Mutations in a minibinder modelled against Anoxybacillus FlgN

The starting design was a 92-residue minibinder that laid two helices and their connecting loop against a largely helical surface of its target, the FlgN protein from Anoxybacillus.

Target sequence: MIDLMEKLLTFHRGLLQLAQQKTEAIKKGDIHALQQMMAKEQKYVMAIRQLESERMSLLSHLPEEERTVRCYAEQLEETERTKLLHLASDLSETIARLKEQNELNMQLLQQSLQFIHFTLDLMIPNEQDVTYDPKRTDELPPRSSFEAKT

Starting binder sequence: MKKKKKDKKKDKKKKKLIEEFKELKREIRALILNFANNKHPKKHSRKDNFFLDDTDYDLKDYARDLSIEEKVAKFKLRKREIKKKIKKFKKD

Co-folded model of the target and the binder:
């Protein structure tokens, strides 16, 4: 059990490091770096899924309510219980940091997308119908009274 | 005359460039709207992770949309390419 938790912690720390590195790749729009980082992420995710499956198999003989880290740790001698609870705490903290980093990266993607959209409008080709949605032109019947209200 | 054929060719290039611009803009808007719709992923059952008690995490969230990073980077590249085509068109 402790060995599995140590491996889980290592792989989640790897995911966190990749998420932190991904921030600069997102800012630059570095497609090659992003593809390499995503390939590494998939390997970490697959390894984590395998370790989670192994952990579930080790606990499958217990009632479902006793399959928690807290319940399992209470069955251990004090030294092993303390070590397992520290690993679980470190893992929970690492997962929390990973969630925060992924949310930051997603916000950066949204901001980058809005910036691309805005700067695209500054590049407007010489076109008469510059300011409206292109799909409005042919789908709307002439509703002059309705459009006059807006 | 030679000038009439050049004008028709230039008009065709202009229409194609405008369509590329409009399509890119439409795809970017669609992805912006998808970000707004994806703010609330459904919680998964805690049975998927009985070892981490009330820690609500799902590995699907980390791998769910790895293509978003690629899409945004590709939009930036397509914008750069359209900018080059606009400069080349104005030079003619």
């Amino acid at each position: 059990m402790i060995d599995l938790m140590e491996k889980l912690l290592t792989f989640h720390r790897g995911l966190l490091q990749l998420a932190q590195q991904k921030t600069e790749a997102i800012k630059k729009g570095d497609i090659h770096a992003l593809q390499q980082m995503m390939a590494k992420e998939q390997k970490y995710v697959m390894a984590i899924r395998q370790l989670e499956s192994e952990r579930m198999s080790l606990l499958s003989h217990l009632p479902e309510e006793e399959r928690t880290v807290r319940c399992y740790a209470e069955q251990l001698e004090e030294t092993e219980r303390t070590k397992l609870l520290h690993l679980a705490s470190d893992l929970s903290e690492t997962i929390a940091r990973l969630k925060e980093q992924n949310e930051l990266n997603m916000q950066l993607l949204q901001q980058s997308l809005q910036f691309i959209h805005f700067t695209l409008d500054l590049m407007i080709p010489n076109e008469q119908d510059v300011t409206y949605d292109p799909k409005r032109t042919d789908e709307l019947p002439p509703r002059s009274s309705f459009e006059a209200k807006t | 005359m030679k000038k009439k054929k050049k004008d028709k060719k230039k008009d065709k290039k202009k229409k194609k460039l405008i369509e590329e611009f409009k399509e890119l803009k439409r795809e970017i808007r669609a992805l912006i709207l998808n970000f707004a719709n994806n703010k609330h992923p459904k919680k998964h059952s805690r049975k998927d992770n009985f070892f981490l008690d009330d820690t609500d995490y799902d590995l699907k969230d980390y791998a769910r949309d790895l293509s978003i990073e690629e899409k945004v980077a590709k939009f930036k590249l397509r914008k750069r390419e359209i900018k080059k085509k606009i400069k080349k068109f104005k030079k003619d």

The binder's first helix rested on the target stretch from M106 to P125. Its second helix ran from around target V45 and I48, past M38 and L109, to I116 and M123. All structures and changes in binding were computed, and none was checked by experiment. Each mutant was built on the baseline, meaning the best design up to that point, and compared with it. Mutations always refer to binder residues.

The first mutant combined F50W, E70M and K74Y. Binder F50, in the loop, had touched target M56 and R67, while in the second helix E70 had hydrogen-bonded to target Q35 and K74 had rested on target I31. The predicted effect was strongly negative. The binder shifted, neither new aromatic residue found a stable partner, and M70 lay against target M38. The lost contacts may explain the decline, but no single mutation could be blamed.

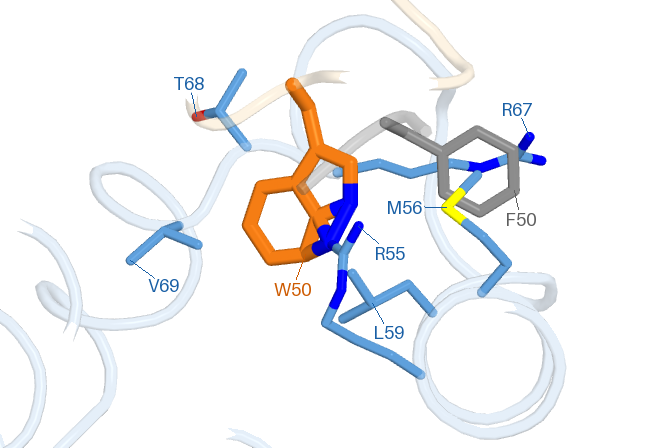
F50W near target M56, R67 and V69, with the old side chain in gray, the new one in orange and target residues in blue. In every panel, a dashed line is a polar contact in that particular model; the text goes by what most predictions agree on, which may be fewer bonds.

Next came F50V, E69R and F75I. Besides the loop contacts of F50, these altered binder E69, which had met target I26, L34 and L109 and formed a salt bridge with target K22, and binder F75, which had covered target L113. The combination was computed to be highly unfavorable, and no reliable bound arrangement emerged. Repulsion between the new arginine and the target lysine was one possible cause.

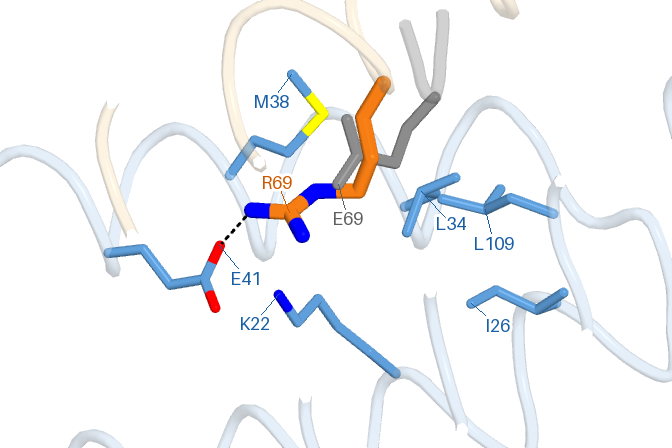
E69R with target K22, I26, L34 and L109.

K15R changed a first-helix lysine that had no persistent contact with the target. Predicted binding was essentially unchanged. The arginine also found no partner, so this charge-preserving swap probably had little to act on.

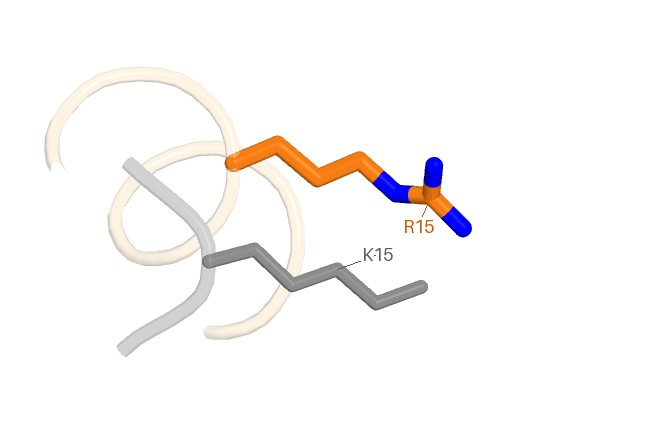
K15R, with no target residue close enough to be drawn.

L66I altered a second-helix leucine that lay against target M38. The modelled interaction stayed about the same. Isoleucine kept that contact and also reached target E41, suggesting that either hydrophobic shape could serve here.

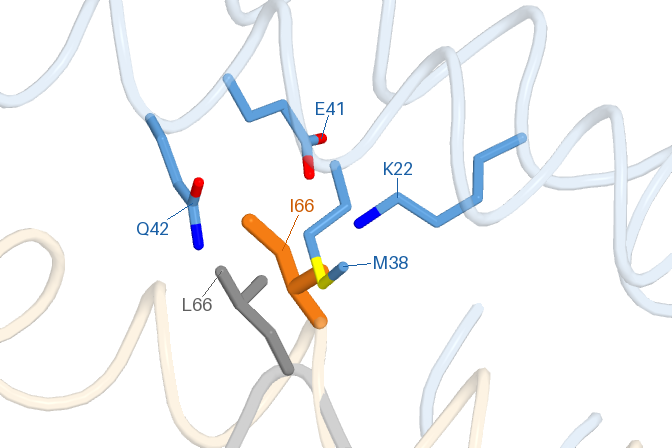
L66I with target M38, E41 and Q42.

K22L replaced a first-helix binder lysine that only grazed target P134. Its computed effect was neutral, although the binder shifted. Leucine merely brushed target L140, presumably burying too little surface to matter.

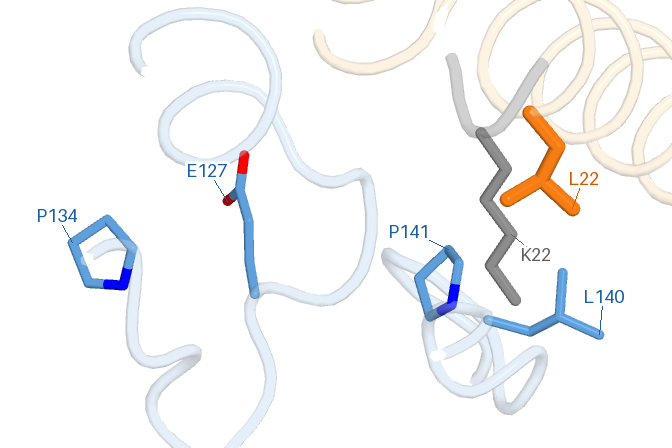
K22L with target P134 and L140.

F35S removed a first-helix ring that sat on target M106, Q110 and L113. This was predicted to diminish binding. Serine made only a glancing contact with target Q110, and the small polar side chain probably left a mostly hydrophobic patch uncovered.

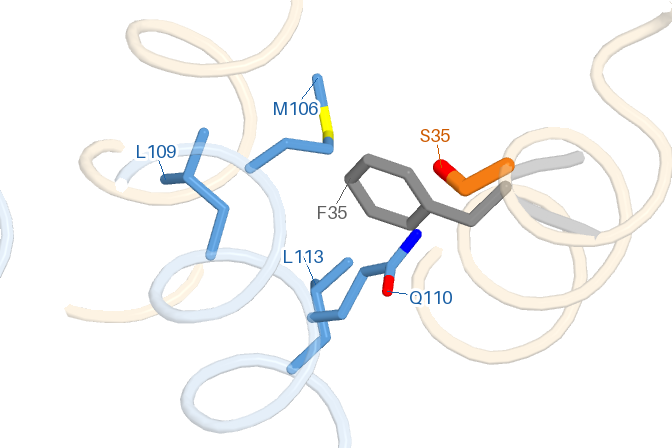
F35S with target M106, Q110 and L113.

E69Q took the charge off the second-helix glutamate that paired with target K22 and touched target I26, L34 and L109. The modelled interaction got stronger, and this mutant became the baseline. Glutamine hydrogen-bonded to target K22 and N102 and lay against target M106 and L109. A neutral amide can both donate and accept hydrogen bonds and is less costly to bury than a carboxylate, which may have outweighed the lost salt bridge. The binder also resettled, with its Y62 gaining a hydrogen bond to target E41 and a contact with target V45.

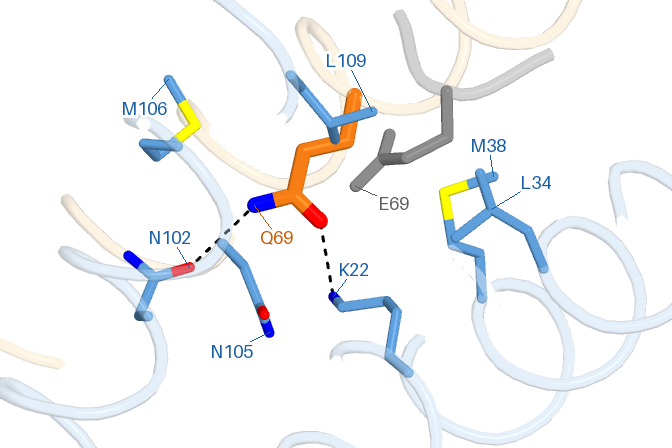
E69Q with target K22, N102, M106 and L109.

D65W changed a second-helix aspartate that, in this baseline, hydrogen-bonded to target N102 and touched target M106. The mutation was expected to hurt considerably. Tryptophan lay against target N102, N105 and M106, but the hydrogen bonds to N102 from binder positions 65 and 69 both disappeared. The bulky ring apparently disrupted a polar network that its added surface could not replace.

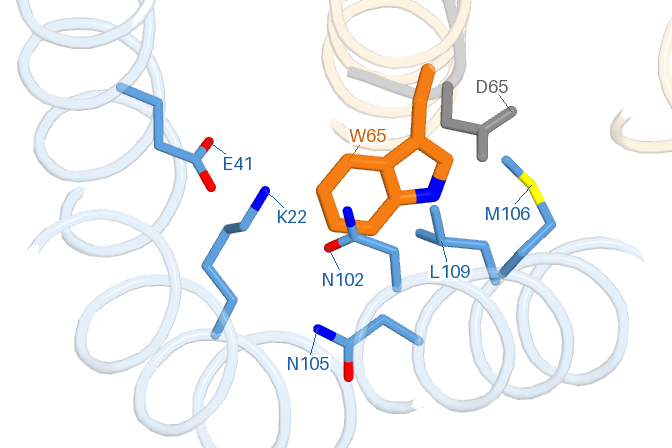
D65W with target N102, N105 and M106.

A63G altered a second-helix alanine that lightly touched target V45 and R49. It was computed to be very unfavorable. Glycine made no lasting contact, the binder moved, and binder D65 and Q69 lost their hydrogen bonds to target N102. So slight an original contact hardly explained this, and glycine's tendency to destabilize helices may have mattered more.

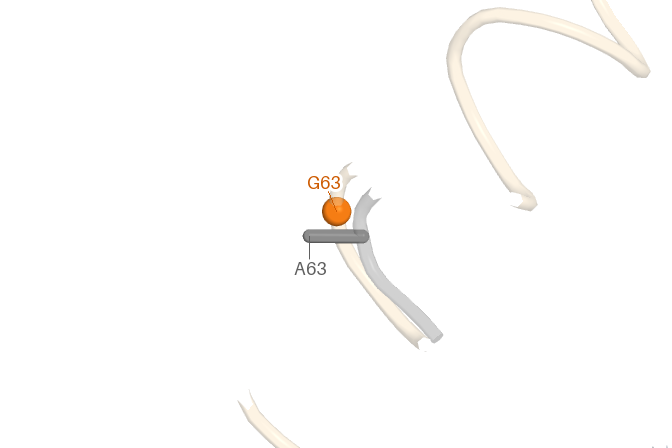
A63G, with the old binder laid onto the new pose and no target residue close enough to be drawn.

K22R returned to binder K22, which now had no stable target contact. The predicted effect was negligible. The binder shifted and arginine skimmed target V130 and T131, consistent with a position at the margin of the interface.

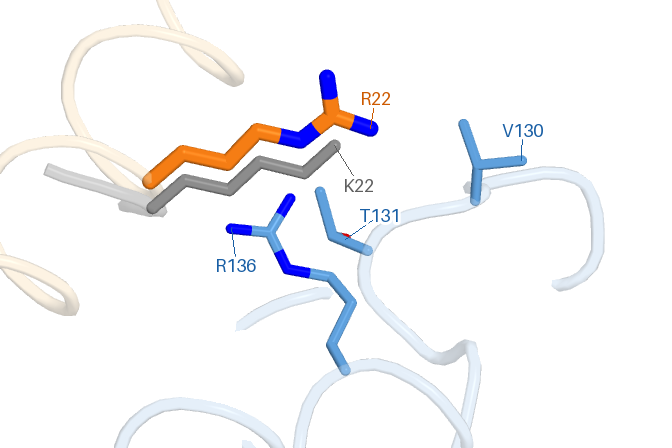
K22R with target V130, T131 and R136.

L52T replaced a leucine at the start of the second helix that touched target M5, R55 and V69. It was expected neither to help nor to hurt. Threonine kept none of those contacts, which suggested that they had contributed little.

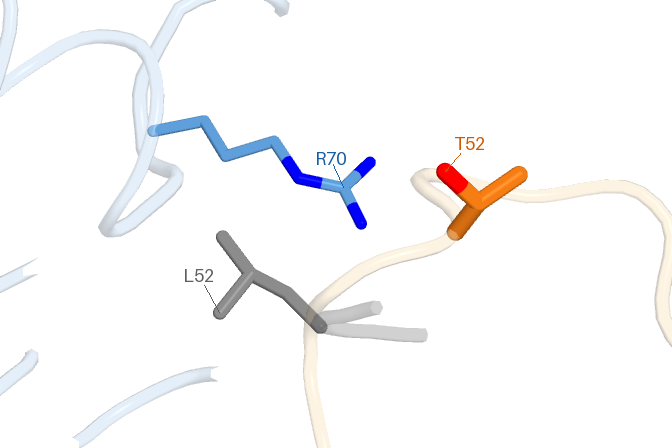
L52T near target R70, with the old binder laid onto the new pose.

Y62W enlarged a second-helix tyrosine that nestled among target L15, E41, V45, L98 and N102 and hydrogen-bonded to E41. The modelled interaction became much weaker. Tryptophan retained the same partners, including the hydrogen bond, so its own contacts did not explain the result. However, the hydrogen bonds from binder Q69 to target N102 and from binder E70 to target Q42 were lost, perhaps because the larger ring displaced the helix.

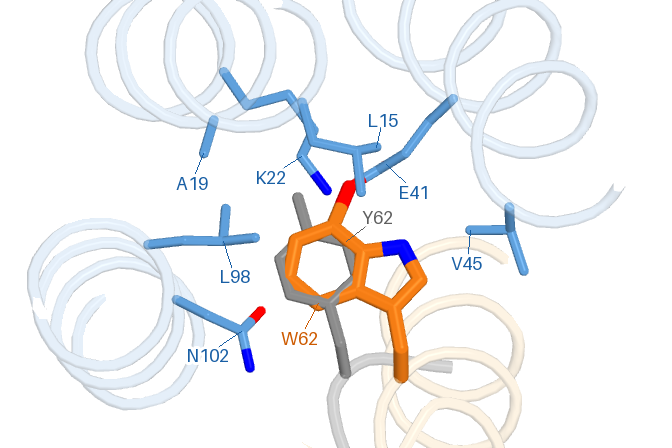
Y62W with target L15, E41, V45, L98 and N102.

K14H, T55M and L66V were introduced together. In the first helix, binder K14 had touched target N126 and D129. In the second, T55 had met target E52, and L66 had met target M38, E41 and Q42. The predicted effect was negative. Histidine only brushed target V130 and T131, methionine lay on target S92 and I95, and valine kept M38 alone. Reduced packing at positions 14 and 66 may have contributed, although the mutations were not separated.

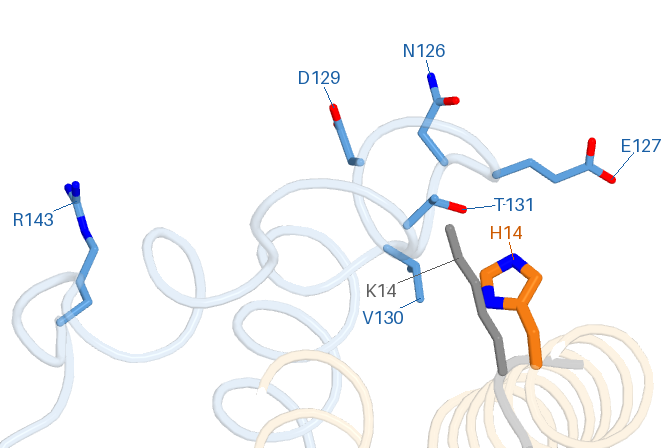
K14H with target N126, D129, V130 and T131.

K4S changed a lysine near the binder's N-terminus that had no regular target partner. Computed binding remained comparable despite a shift in position. Serine likewise made no lasting contact, and the site appeared to lie outside the interface.

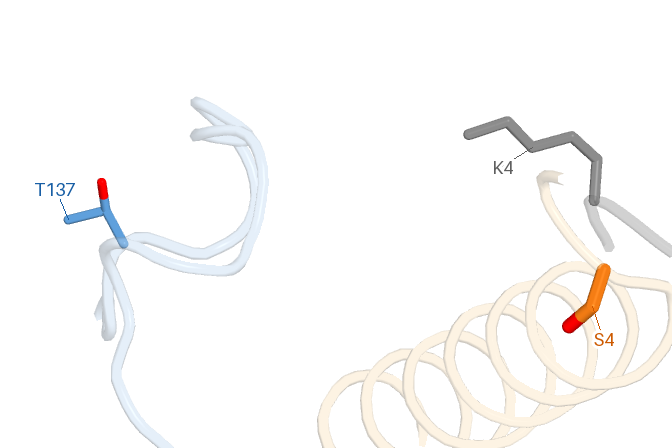
K4S with target T137.

Another mutant carried K15L, F35Y and F50P. Binder K15 had lacked a stable partner, F35 had covered target M106, Q110 and L113, and F50 had by now settled against target V69, R70 and A88. Together they had no appreciable predicted effect. Leucine grazed target V130, tyrosine kept M106 and Q110, and proline lost the contacts of F50, while binder D54 gained a salt bridge to target R70. Gains and losses may have cancelled, and tyrosine plausibly preserved much of the cover that serine had not.

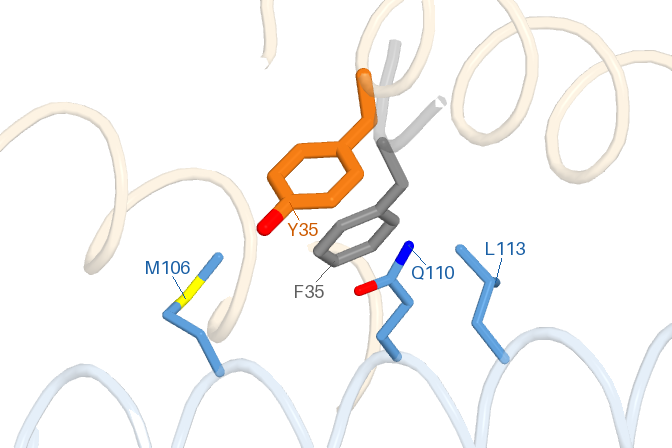
F35Y with target M106, Q110 and L113.

F51G, L59E and R80W were also tested as a set. Binder F51, in the loop, had contacted target M5, V69, L91, S92 and I95. In the second helix, L59 had rested on target V45, I48 and R49, while R80 had touched target I31 and hydrogen-bonded to the backbone of target G29. The set was predicted to diminish binding sharply. Glycine and tryptophan had no stable partners, glutamate retained only R49, and the shifted binder lost both hydrogen bonds to target N102. Stripping two hydrophobic contacts and a backbone hydrogen bond at once was the likely cause, with the share of each unknown.

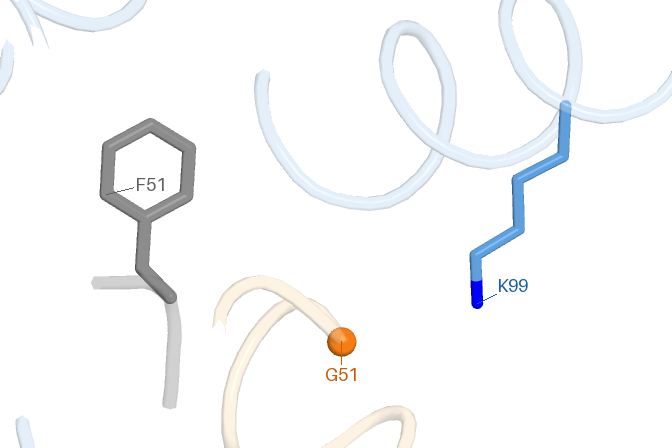
F51G near target K99, with the old binder laid onto the new pose.

I32R, K76I and K79F spanned both helices. Binder I32 had lain on target L113, Q114 and H117. Binder K76 had touched target I31 and I116 and hydrogen-bonded to target S112, while binder K79 had touched target I116 and M123 and hydrogen-bonded to target T119. This combination was predicted to boost binding and became the baseline. Arginine kept the isoleucine's partners and added a hydrogen bond to H117. I76 lay against target I31 and I116, F79 covered target I116 and L120, and binder I28 and F75 also reached I116. Replacing two lysines with nonpolar side chains probably suited this hydrophobic surface, although none of the three mutations could be credited alone.

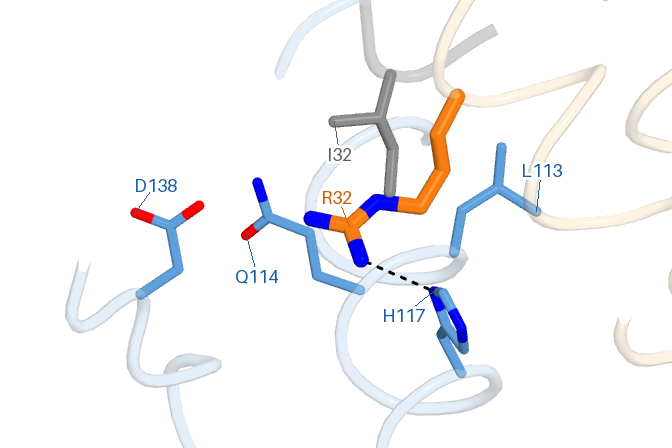
I32R with target L113, Q114 and H117.

The best design overall carried I32R, E69Q, K76I and K79F. Its modelled interaction was much stronger than that of the starting design, and its interface was predicted with confidence.

Final binder sequence: MKKKKKDKKKDKKKKKLIEEFKELKREIRALRLNFANNKHPKKHSRKDNFFLDDTDYDLKDYARDLSIQEKVAKFILRFREIKKKIKKFKKD

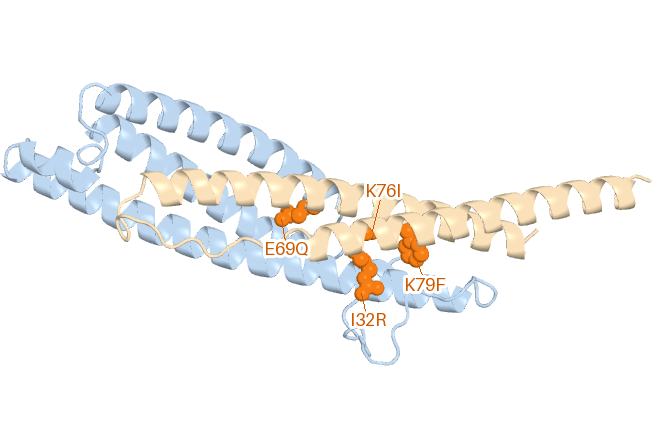
The final complex, with the target in pale blue, the binder in pale orange and the side chains that differ from the start as orange spheres.

For this target, the predictions favored hydrophobic cover along the helix bearing M106, L109, L113, I116 and L120. Binder F21, L24, I28, L31, F35, V72, F75, I76 and F79 supplied it, though several of these were never varied. Position 35 appeared to need a large side chain such as an aromatic ring, and R32 combined packing with a hydrogen bond to target H117. Toward the loop, binder F51 and L59 added nonpolar contacts, and position 66 accepted leucine or isoleucine against target M38.

The predictions also favored a closely fitted polar cluster around target K22, E41 and N102, served by binder Y62, D65 and a neutral Q69. Every mutant that lost the hydrogen bond from binder Q69 to target N102 was computed to be much less favorable. The mutations to avoid on this evidence were tryptophan at binder position 62 or 65, glycine at 63 and serine at 35, whereas those tried at positions 4, 15, 22 and 52 made little predicted difference.